Researcher: The surface our minibinder covers is a mostly helical patch, bordered by loops and strands, on a polymerase beta nucleotidyltransferase domain-containing protein from Nitrospirota.

The target sequence is MDSCDTLIEEIKKLLSPREEIILAYLFGSFSKGIPSSRSDIDIAVLIQEGISEEEYPYGYRSELLTYLIKGLRTNRIDLVILNDASPFLKFQVLRHGKIILSKSENIRIDFQVKVITRYNDVKRLIDIQHRYLSERLKNGTYGKR

The starting binder is QPLSPEVESAYLMLVEDAVLDFRQSPENFEGAVEFIFEDYGISPEQFLALFMELERRNPNRAFYARVRRVLERFIRRYERRQ

Co-folded model of the target and the binder:
């Protein structure tokens, strides 16, 4: 078992007891579209809706990050909450990530379809119009009032 | 030729979506920005111009000023790696 599979199993053990976590991924540092230097362990989670603020007085992300730091015995962790992440981070996680945990295959598939569809729709528009944007920016149209 | 309203909105929405990642961390924002540069082929200059237009349209000046400082610093680092 390589070190990546061992890490996935450790994270899965930590996350499985948490009822609110539906999906979890291990993904690389953002080296192919994200700053390359910040952390060694990149974790993304999709959580169920309806989490009470009273359960997480310092914020859900902060509490989950603290929990993972203690469980993995390192502070070199970057955590993405997929519910509030941009389409770009979601797509990166799907493209380069490995599944750690899936508690519902229906939710996993729906998430994947929505993220990939959004990415493709936007990319098609951008590829078609890229030349015209370059010309407007070069002429200063967006930099003027 | 002017951009259609749909395309202009898509470009600004790209930038707005990247800004959402800043709310989790500046590192997530930088990652989204780098992805946009490399995967969508939007140059740092193009991105910054779109960001400034988004900033101009939004009333939360202090938040956007902070994001711009991080963006400008990241762009300098990114361009040195090129």
């Amino acid at each position: 078992m390589d070190s990546c599979d061992t890490l996935i199993e450790e994270i899965k053990k930590l996350l499985s007891p948490r009822e609110e976590i539906i999906l979890a991924y291990l993904f690389g540092s953002f080296s192919k579209g994200i700053p390359s230097s910040r952390s060694d362990i990149d974790i993304a989670v999709l959580i169920q809706e309806g989490i009470s603020e009273e359960e997480y007085p310092y914020g859900y992300r902060s509490e989950l990050l603290t929990y993972l730091i203690k469980g993995l015995r390192t502070n070199r962790i970057d955590l993405v909450i997929l519910n509030d992440a941009s389409p770009f981070l979601k797509f990166q996680v799907l493209r380069h990530g490995k599944i750690i945990l899936s508690k519902s295959e229906n939710i996993r598939i729906d998430f994947q379809v929505k993220v990939i569809t959004r990415y493709n729709d936007v990319k098609r528009l951008i590829d078609i119009q890229h030349r015209y944007l370059s010309e407007r920016l070069k002429n200063g149209t967006y930099g003027k009032r | 030729q002017p951009l259609s309203p749909e395309v202009e909105s898509a470009y600004l929405m790209l930038v707005e979506d990247a800004v959402l990642d800043f709310r989790q961390s500046p590192e997530n924002f930088e990652g989204a920005v780098e992805f946009i540069f490399e995967d969508y082929g939007i140059s740092p200059e193009q991105f910054l111009a779109l960001f400034m237009e988004l900033e101009r349209r939004n009333p939360n000046r202090a938040f956007y000023a902070r994001v711009r400082r991080v963006l400008e610093r990241f762009i300098r680092r990114y361009e040195r790696r090129q």

Modeller: All structures and outcomes here are computed, with binding judged by scoring modelled complexes, not by measurement. Each step is compared with the parent, the best design so far.

Researcher: Take V7Q+E38D. V7, in binder helix 1, rests against target Q129; E38, in helix 2, has no lasting contact.

Modeller: Predicted binding is improved, and both replacements stay. Q7 only grazes target L125 and Q129, and D38 makes no steady contact, so the contacts leave the gain unexplained.

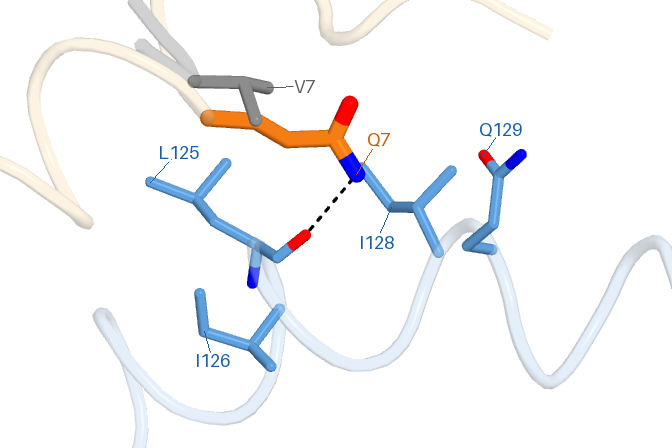
V7Q near target L125 and Q129, with the old side chain gray, the new orange and target residues blue. The close-ups each come from a single predicted structure, whose polar contacts are dashed; the description keeps to bonds found in a majority of the models.

Researcher: D21F+D39E? Binder D21 hydrogen-bonds to target S86, including its backbone, and touches L89. Binder D39 hydrogen-bonds to target Y119 and K123.

Modeller: The predicted effect is strongly negative, with no reliable placement of the binder. Phenylalanine cannot reproduce aspartate's hydrogen bonds, though E39 may share the blame.

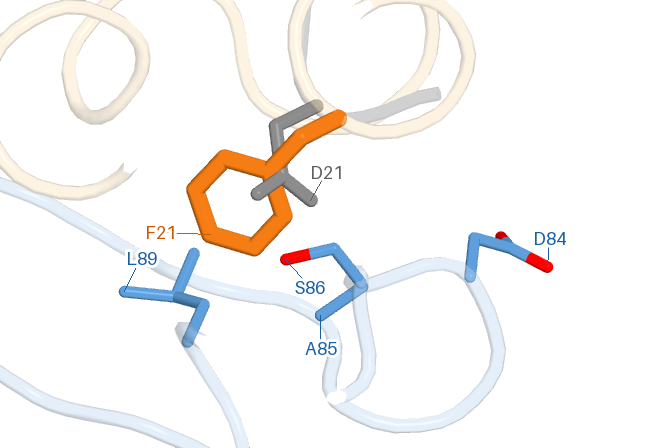
D21F beside target S86 and L89.

Researcher: D17F alone? This helix 1 aspartate lies against target P87 and F88 and forms a salt bridge with R118.

Modeller: It comes out far behind in the prediction, without a credible pose. The ring removes the charge pairing and probably crowds the site.

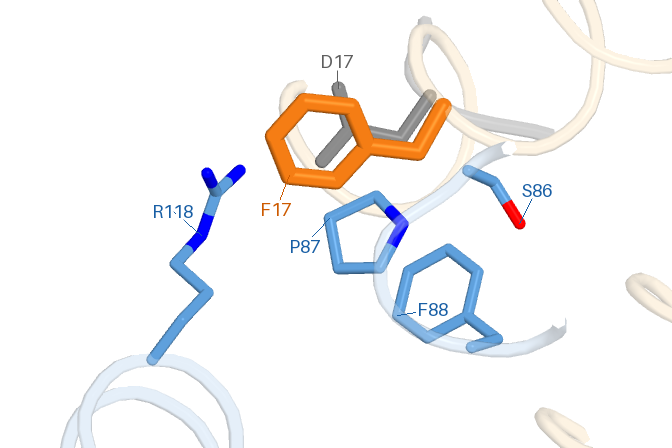
D17F near target P87, F88 and R118.

Researcher: What about E6V+D17E+L20I+D39N? Binder E6 has no steady partner, L20 brushes target D84, and both aspartates sit as described.

Modeller: Predicted binding is sharply reduced, and the docking becomes uncertain. Lengthening D17 or neutralizing D39 could disturb their polar contacts, but the four effects are inseparable.

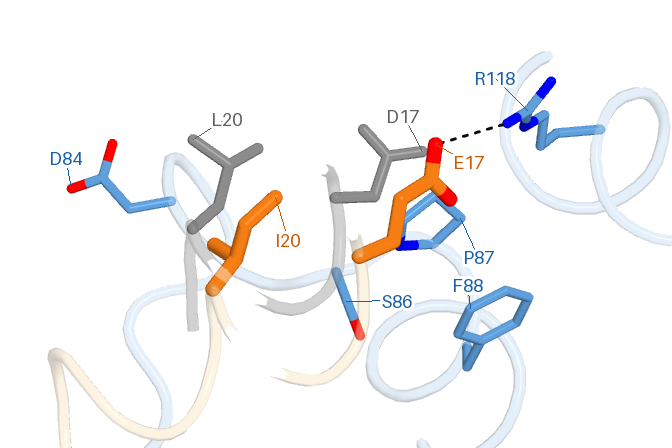
D17E and L20I near target D84, F88 and R118.

Researcher: Next is L14Y+D21W+N28Q+F35L. Besides D21's bonds, this involves binder L14 against target F88 and V122, N28 against L89, and F35 against F88, F91 and Y119.

Modeller: That design is far inferior by the score and finds no convincing pose. Bulky tryptophan in place of the S86 bonds is one plausible cause.

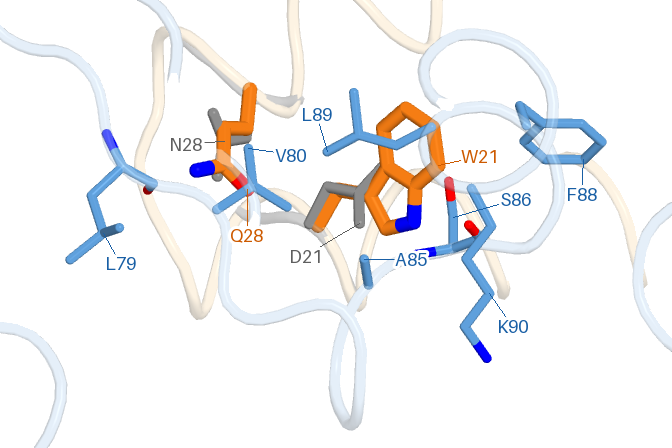
D21W and N28Q around target S86 and L89.

Researcher: Y11H+D21I? Binder Y11 leans on target I126, and D21 holds S86.

Modeller: It is predicted to bind much more weakly, with no dependable arrangement. Isoleucine's side chain cannot hydrogen-bond, again suggesting D21 matters, although H11 may contribute.

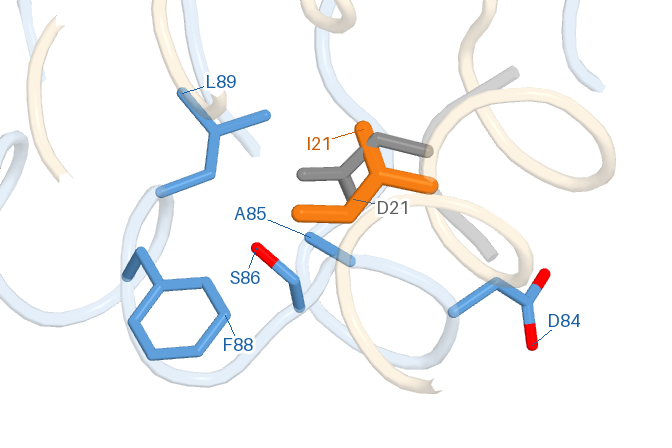
D21I near target S86 and L89.

Researcher: And L20I+I36M? Binder L20 skims target D84, while I36 in helix 2 meets target F88.

Modeller: The predicted effect is heavily negative, and the pose is unresolved. The old contacts hardly explain this; isoleucine's branching near the backbone might suit the helix less well.

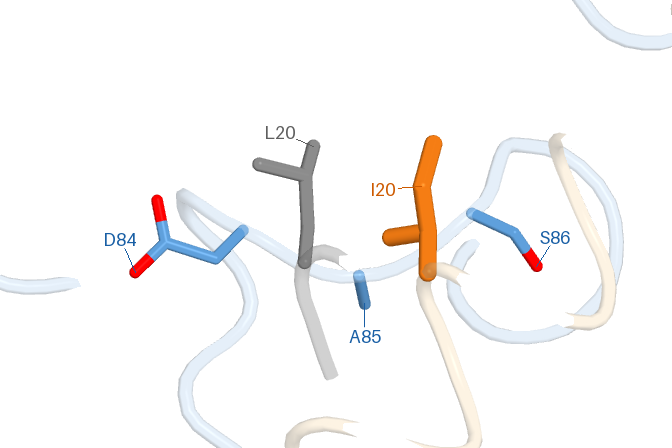
L20I beside target D84, A85 and S86.

Researcher: A10L? This helix 1 alanine only just reaches target L125.

Modeller: Leucine comes out ahead in the prediction and joins the parent. It nestles against target L125 and I126, probably covering hydrophobic surface that alanine leaves open. Binder Y40 also gains target I126, while L14 loses V122.

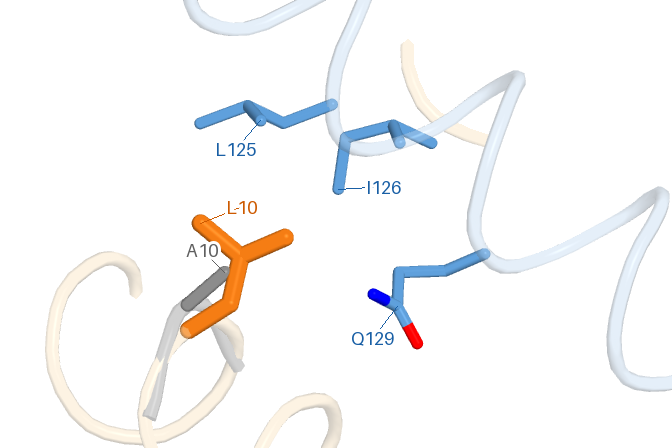
A10L beside target L125 and I126.

Researcher: G31L+E79R changes binder helices 2 and 4, where neither residue has a steady target contact.

Modeller: The pair is predicted to bind more tightly and is kept. L31 reaches target F27 and D78, while R79 has no steady partner. Leucine plausibly adds packing and steadies the helix, but the pose also shifts, so credit is uncertain.

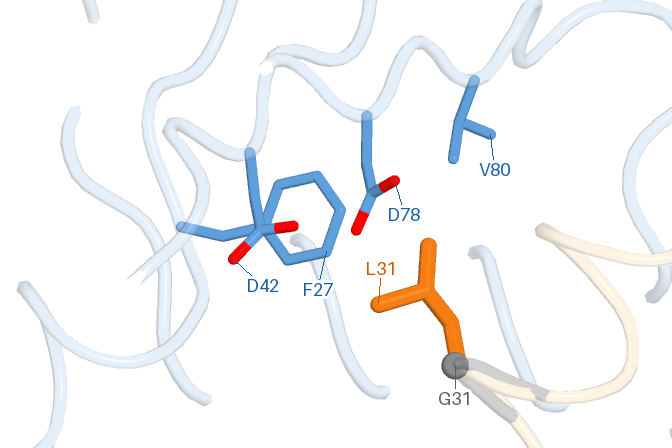
G31L near target F27 and D78.

Researcher: Then E6K+M13E+E27R+F35L. Binder E6 is free, M13 touches target Y119, E27 grazes D78, and F35 now contacts F27, F88, L89, Q92 and H96.

Modeller: This is superior by the score, and all four carry forward. In a shifted pose, R27 forms a salt bridge with target D42, and L35 fits against F88, F91, Q92 and Y119. K6 brushes target Q129; E13 has no lasting contact. A positive charge beside target D42 and D78 probably helps, though no replacement is isolated.

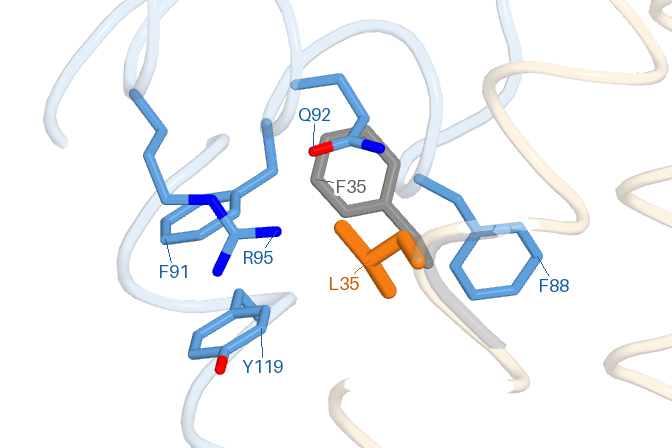
F35L among target F88, F91, Q92 and Y119.

Researcher: K6E+N28A? Binder K6 skims target Q129; N28 bonds to the L79 backbone and touches L89.

Modeller: Predicted binding is essentially unchanged, so the parent stands. E6 still skims target Q129, and A28 keeps L89 without the hydrogen bond, suggesting that bond is dispensable.

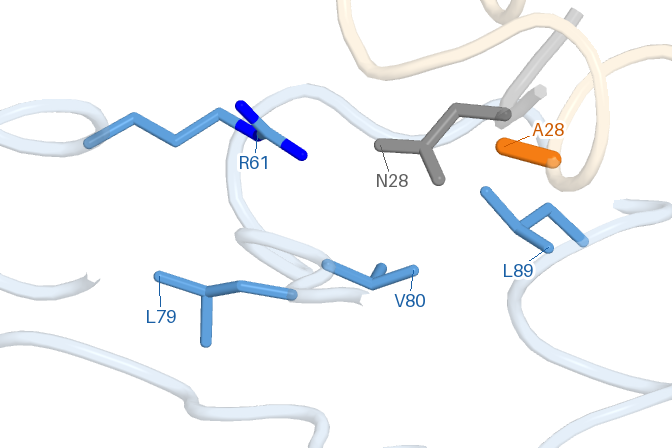
N28A near target L79 and L89.

Researcher: Consider P2E+D21Q+L31T+Y40K. Binder P2 is free, D21 holds target S86, and L31 contacts F27, L89 and Q92. Binder Y40 spans target F88, Y119, V122, K123 and I126.

Modeller: It falls far behind in the prediction, with no trustworthy complex. Altering the S86 bonds and two hydrophobic contacts together may remove too much support.

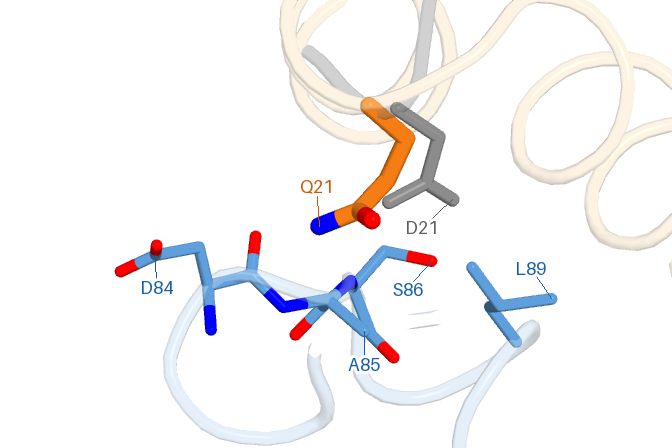
D21Q near target S86 and L89.

Researcher: Q1G+D21N+Q24F+S25E? Binder Q1 is free and D21 is as before. Q24 hydrogen-bonds with target R61 and the I81 backbone, and S25 grazes R61.

Modeller: Predicted binding is greatly reduced, and no pose is well defined. N21 lacks the charge and F24 the polar side chain, so two neighbouring anchors may weaken together.

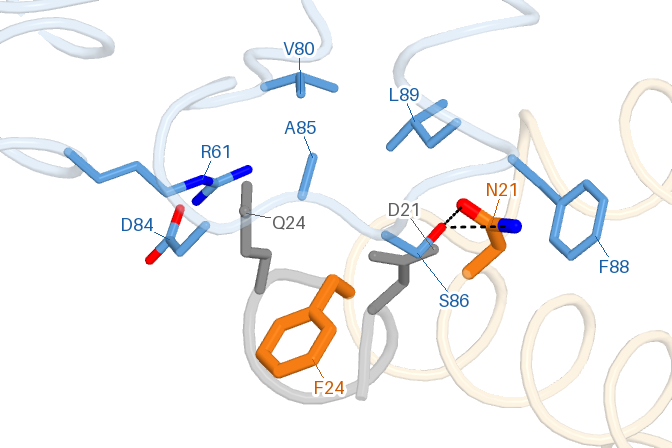
Q24F and D21N near target R61 and S86.

Researcher: N28L+I36M? Binder N28 contacts target L79 and L89, and I36 contacts F88.

Modeller: The predicted effect is negative, so the parent remains. L28 touches target D78, V80 and L89; M36 keeps F88, but binder A32 loses it. Since A28 is tolerated without the hydrogen bond, added bulk at either position is a likelier cause.

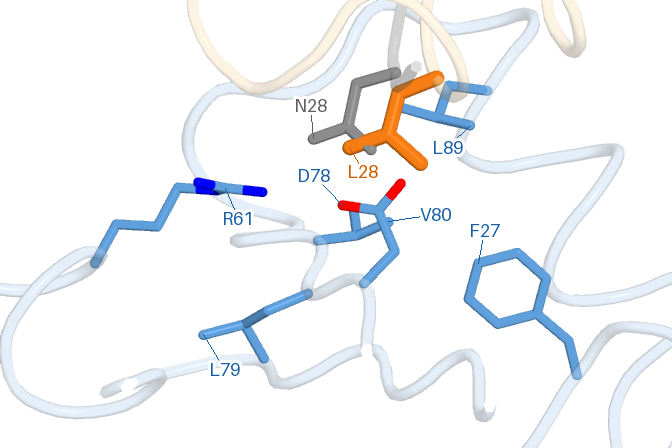
N28L among target D78, V80 and L89.

Researcher: R27S+E34L? Binder R27 pairs with target D42 and touches D78; E34 brushes Q92.

Modeller: They come out about level in the prediction and are not adopted. S27 hydrogen-bonds to target D78, L34 skims I34 and Q92, and binder E30 gains a bond to the S36 backbone. These may offset the lost salt bridge.

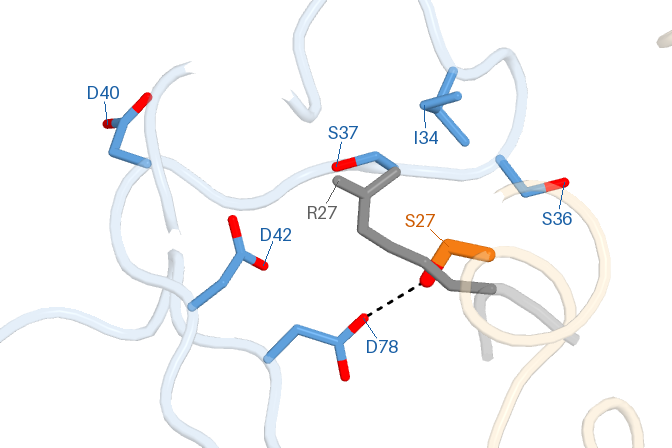
R27S near target S36, D42 and D78.

Researcher: Q24P+S25Y+R27N+L31N? These binder residues contact target R61 and I81, R61 faintly, D42 and D78, and F27, L89 and Q92, respectively.

Modeller: The variant is markedly inferior by the score. Y25 takes over the bond to target I81 and N27 bonds to D78, but P24 merely grazes R61 and N31 keeps only Q92. Proline may distort helix 1, and losing leucine's packing probably costs too.

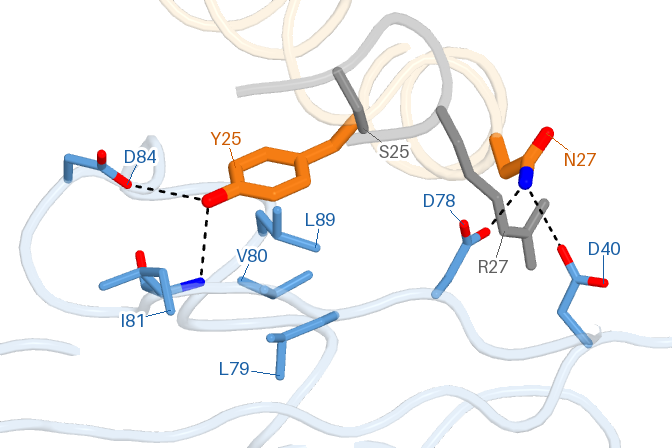
S25Y and R27N near target D78, V80 and I81.

Researcher: E34I+Y40L? Binder E34 skims target Q92; Y40 lies across the F88 patch and bonds to the Y119 backbone.

Modeller: The predicted effect is neutral, and the parent stays. Binder I34 meets target I34, and L40 retains F88, Y119 and K123. Binder Y11 picks up target I126, perhaps compensating for the smaller side chain.

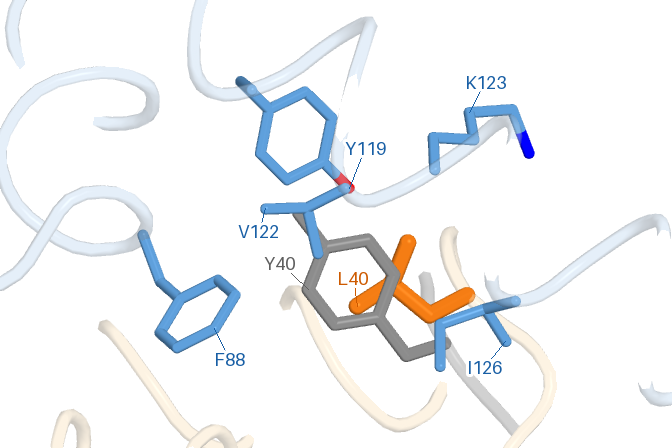
Y40L among target F88, Y119 and K123.

Researcher: D21E+E34I? Binder D21 has its bonds to target S86, and E34 its slight touch on Q92.

Modeller: This is predicted to bind far more weakly. E21 keeps the S86 bonds and binder I34 grazes target Q92, but binder Q24 and N28 lose bonds to target R61 and L79. E34I is tolerated alongside Y40L, so glutamate's extra length is the likelier cause.

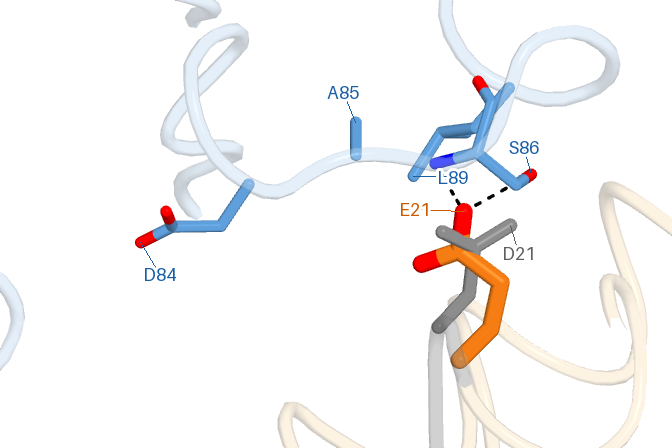
D21E beside target A85, S86 and L89.

Researcher: Y11M+I36L? Binder Y11 hydrogen-bonds to target H130, and I36 sits against F88.

Modeller: Predicted binding is about unchanged, and neither is kept. M11 only brushes target I126 and Q129, while L36 preserves the F88 contact. The H130 bond appears optional.

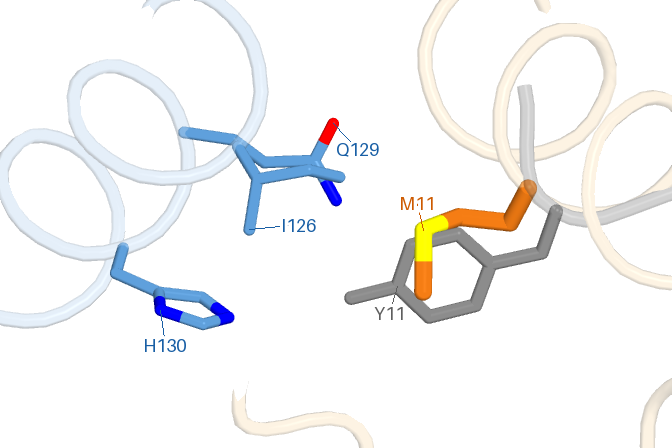
Y11M near target I126, Q129 and H130.

Researcher: Which design is best overall?

Modeller: The one carrying E6K+V7Q+A10L+M13E+E27R+G31L+F35L+E38D+E79R. It comes out far ahead of the start in the prediction, with a confidently modelled interface.

Its sequence is QPLSPKQESLYLELVEDAVLDFRQSPRNFELAVELIFDDYGISPEQFLALFMELERRNPNRAFYARVRRVLERFIRRYRRRQ

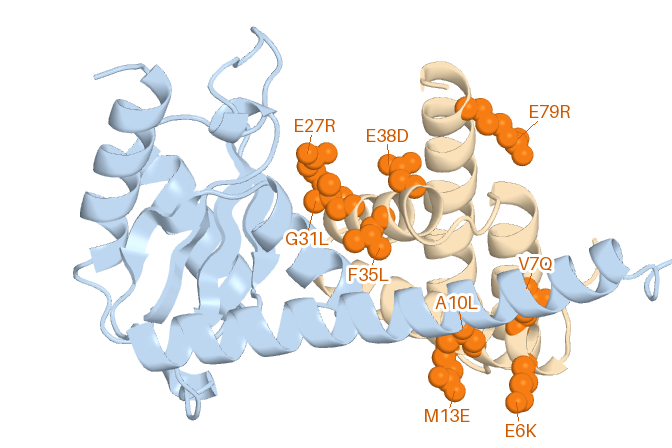
The final complex, target pale blue and binder pale orange, with changed side chains as orange spheres.

Researcher: What does this target want from a binder?

Modeller: The predictions favor a hydrophobic core around target F88 and Y119, supplied by binder L14, L35, I36 and Y40, with leucine tolerated at 36 and 40. They favor extending it with L10 toward target L125 and probably L31 toward F27.

Beside that core, they favor short, acidic D21 at target S86, polar Q24 at R61 and I81, and D39 at R95 and Y119. Every variant replacing those binder residues fares much worse, though always with other replacements present. Binder positions 11, 27 and 34 appear more flexible. The predictions argue against a bulky ring at 17, changing even the length of D21, and enlarging 28 while putting methionine at 36.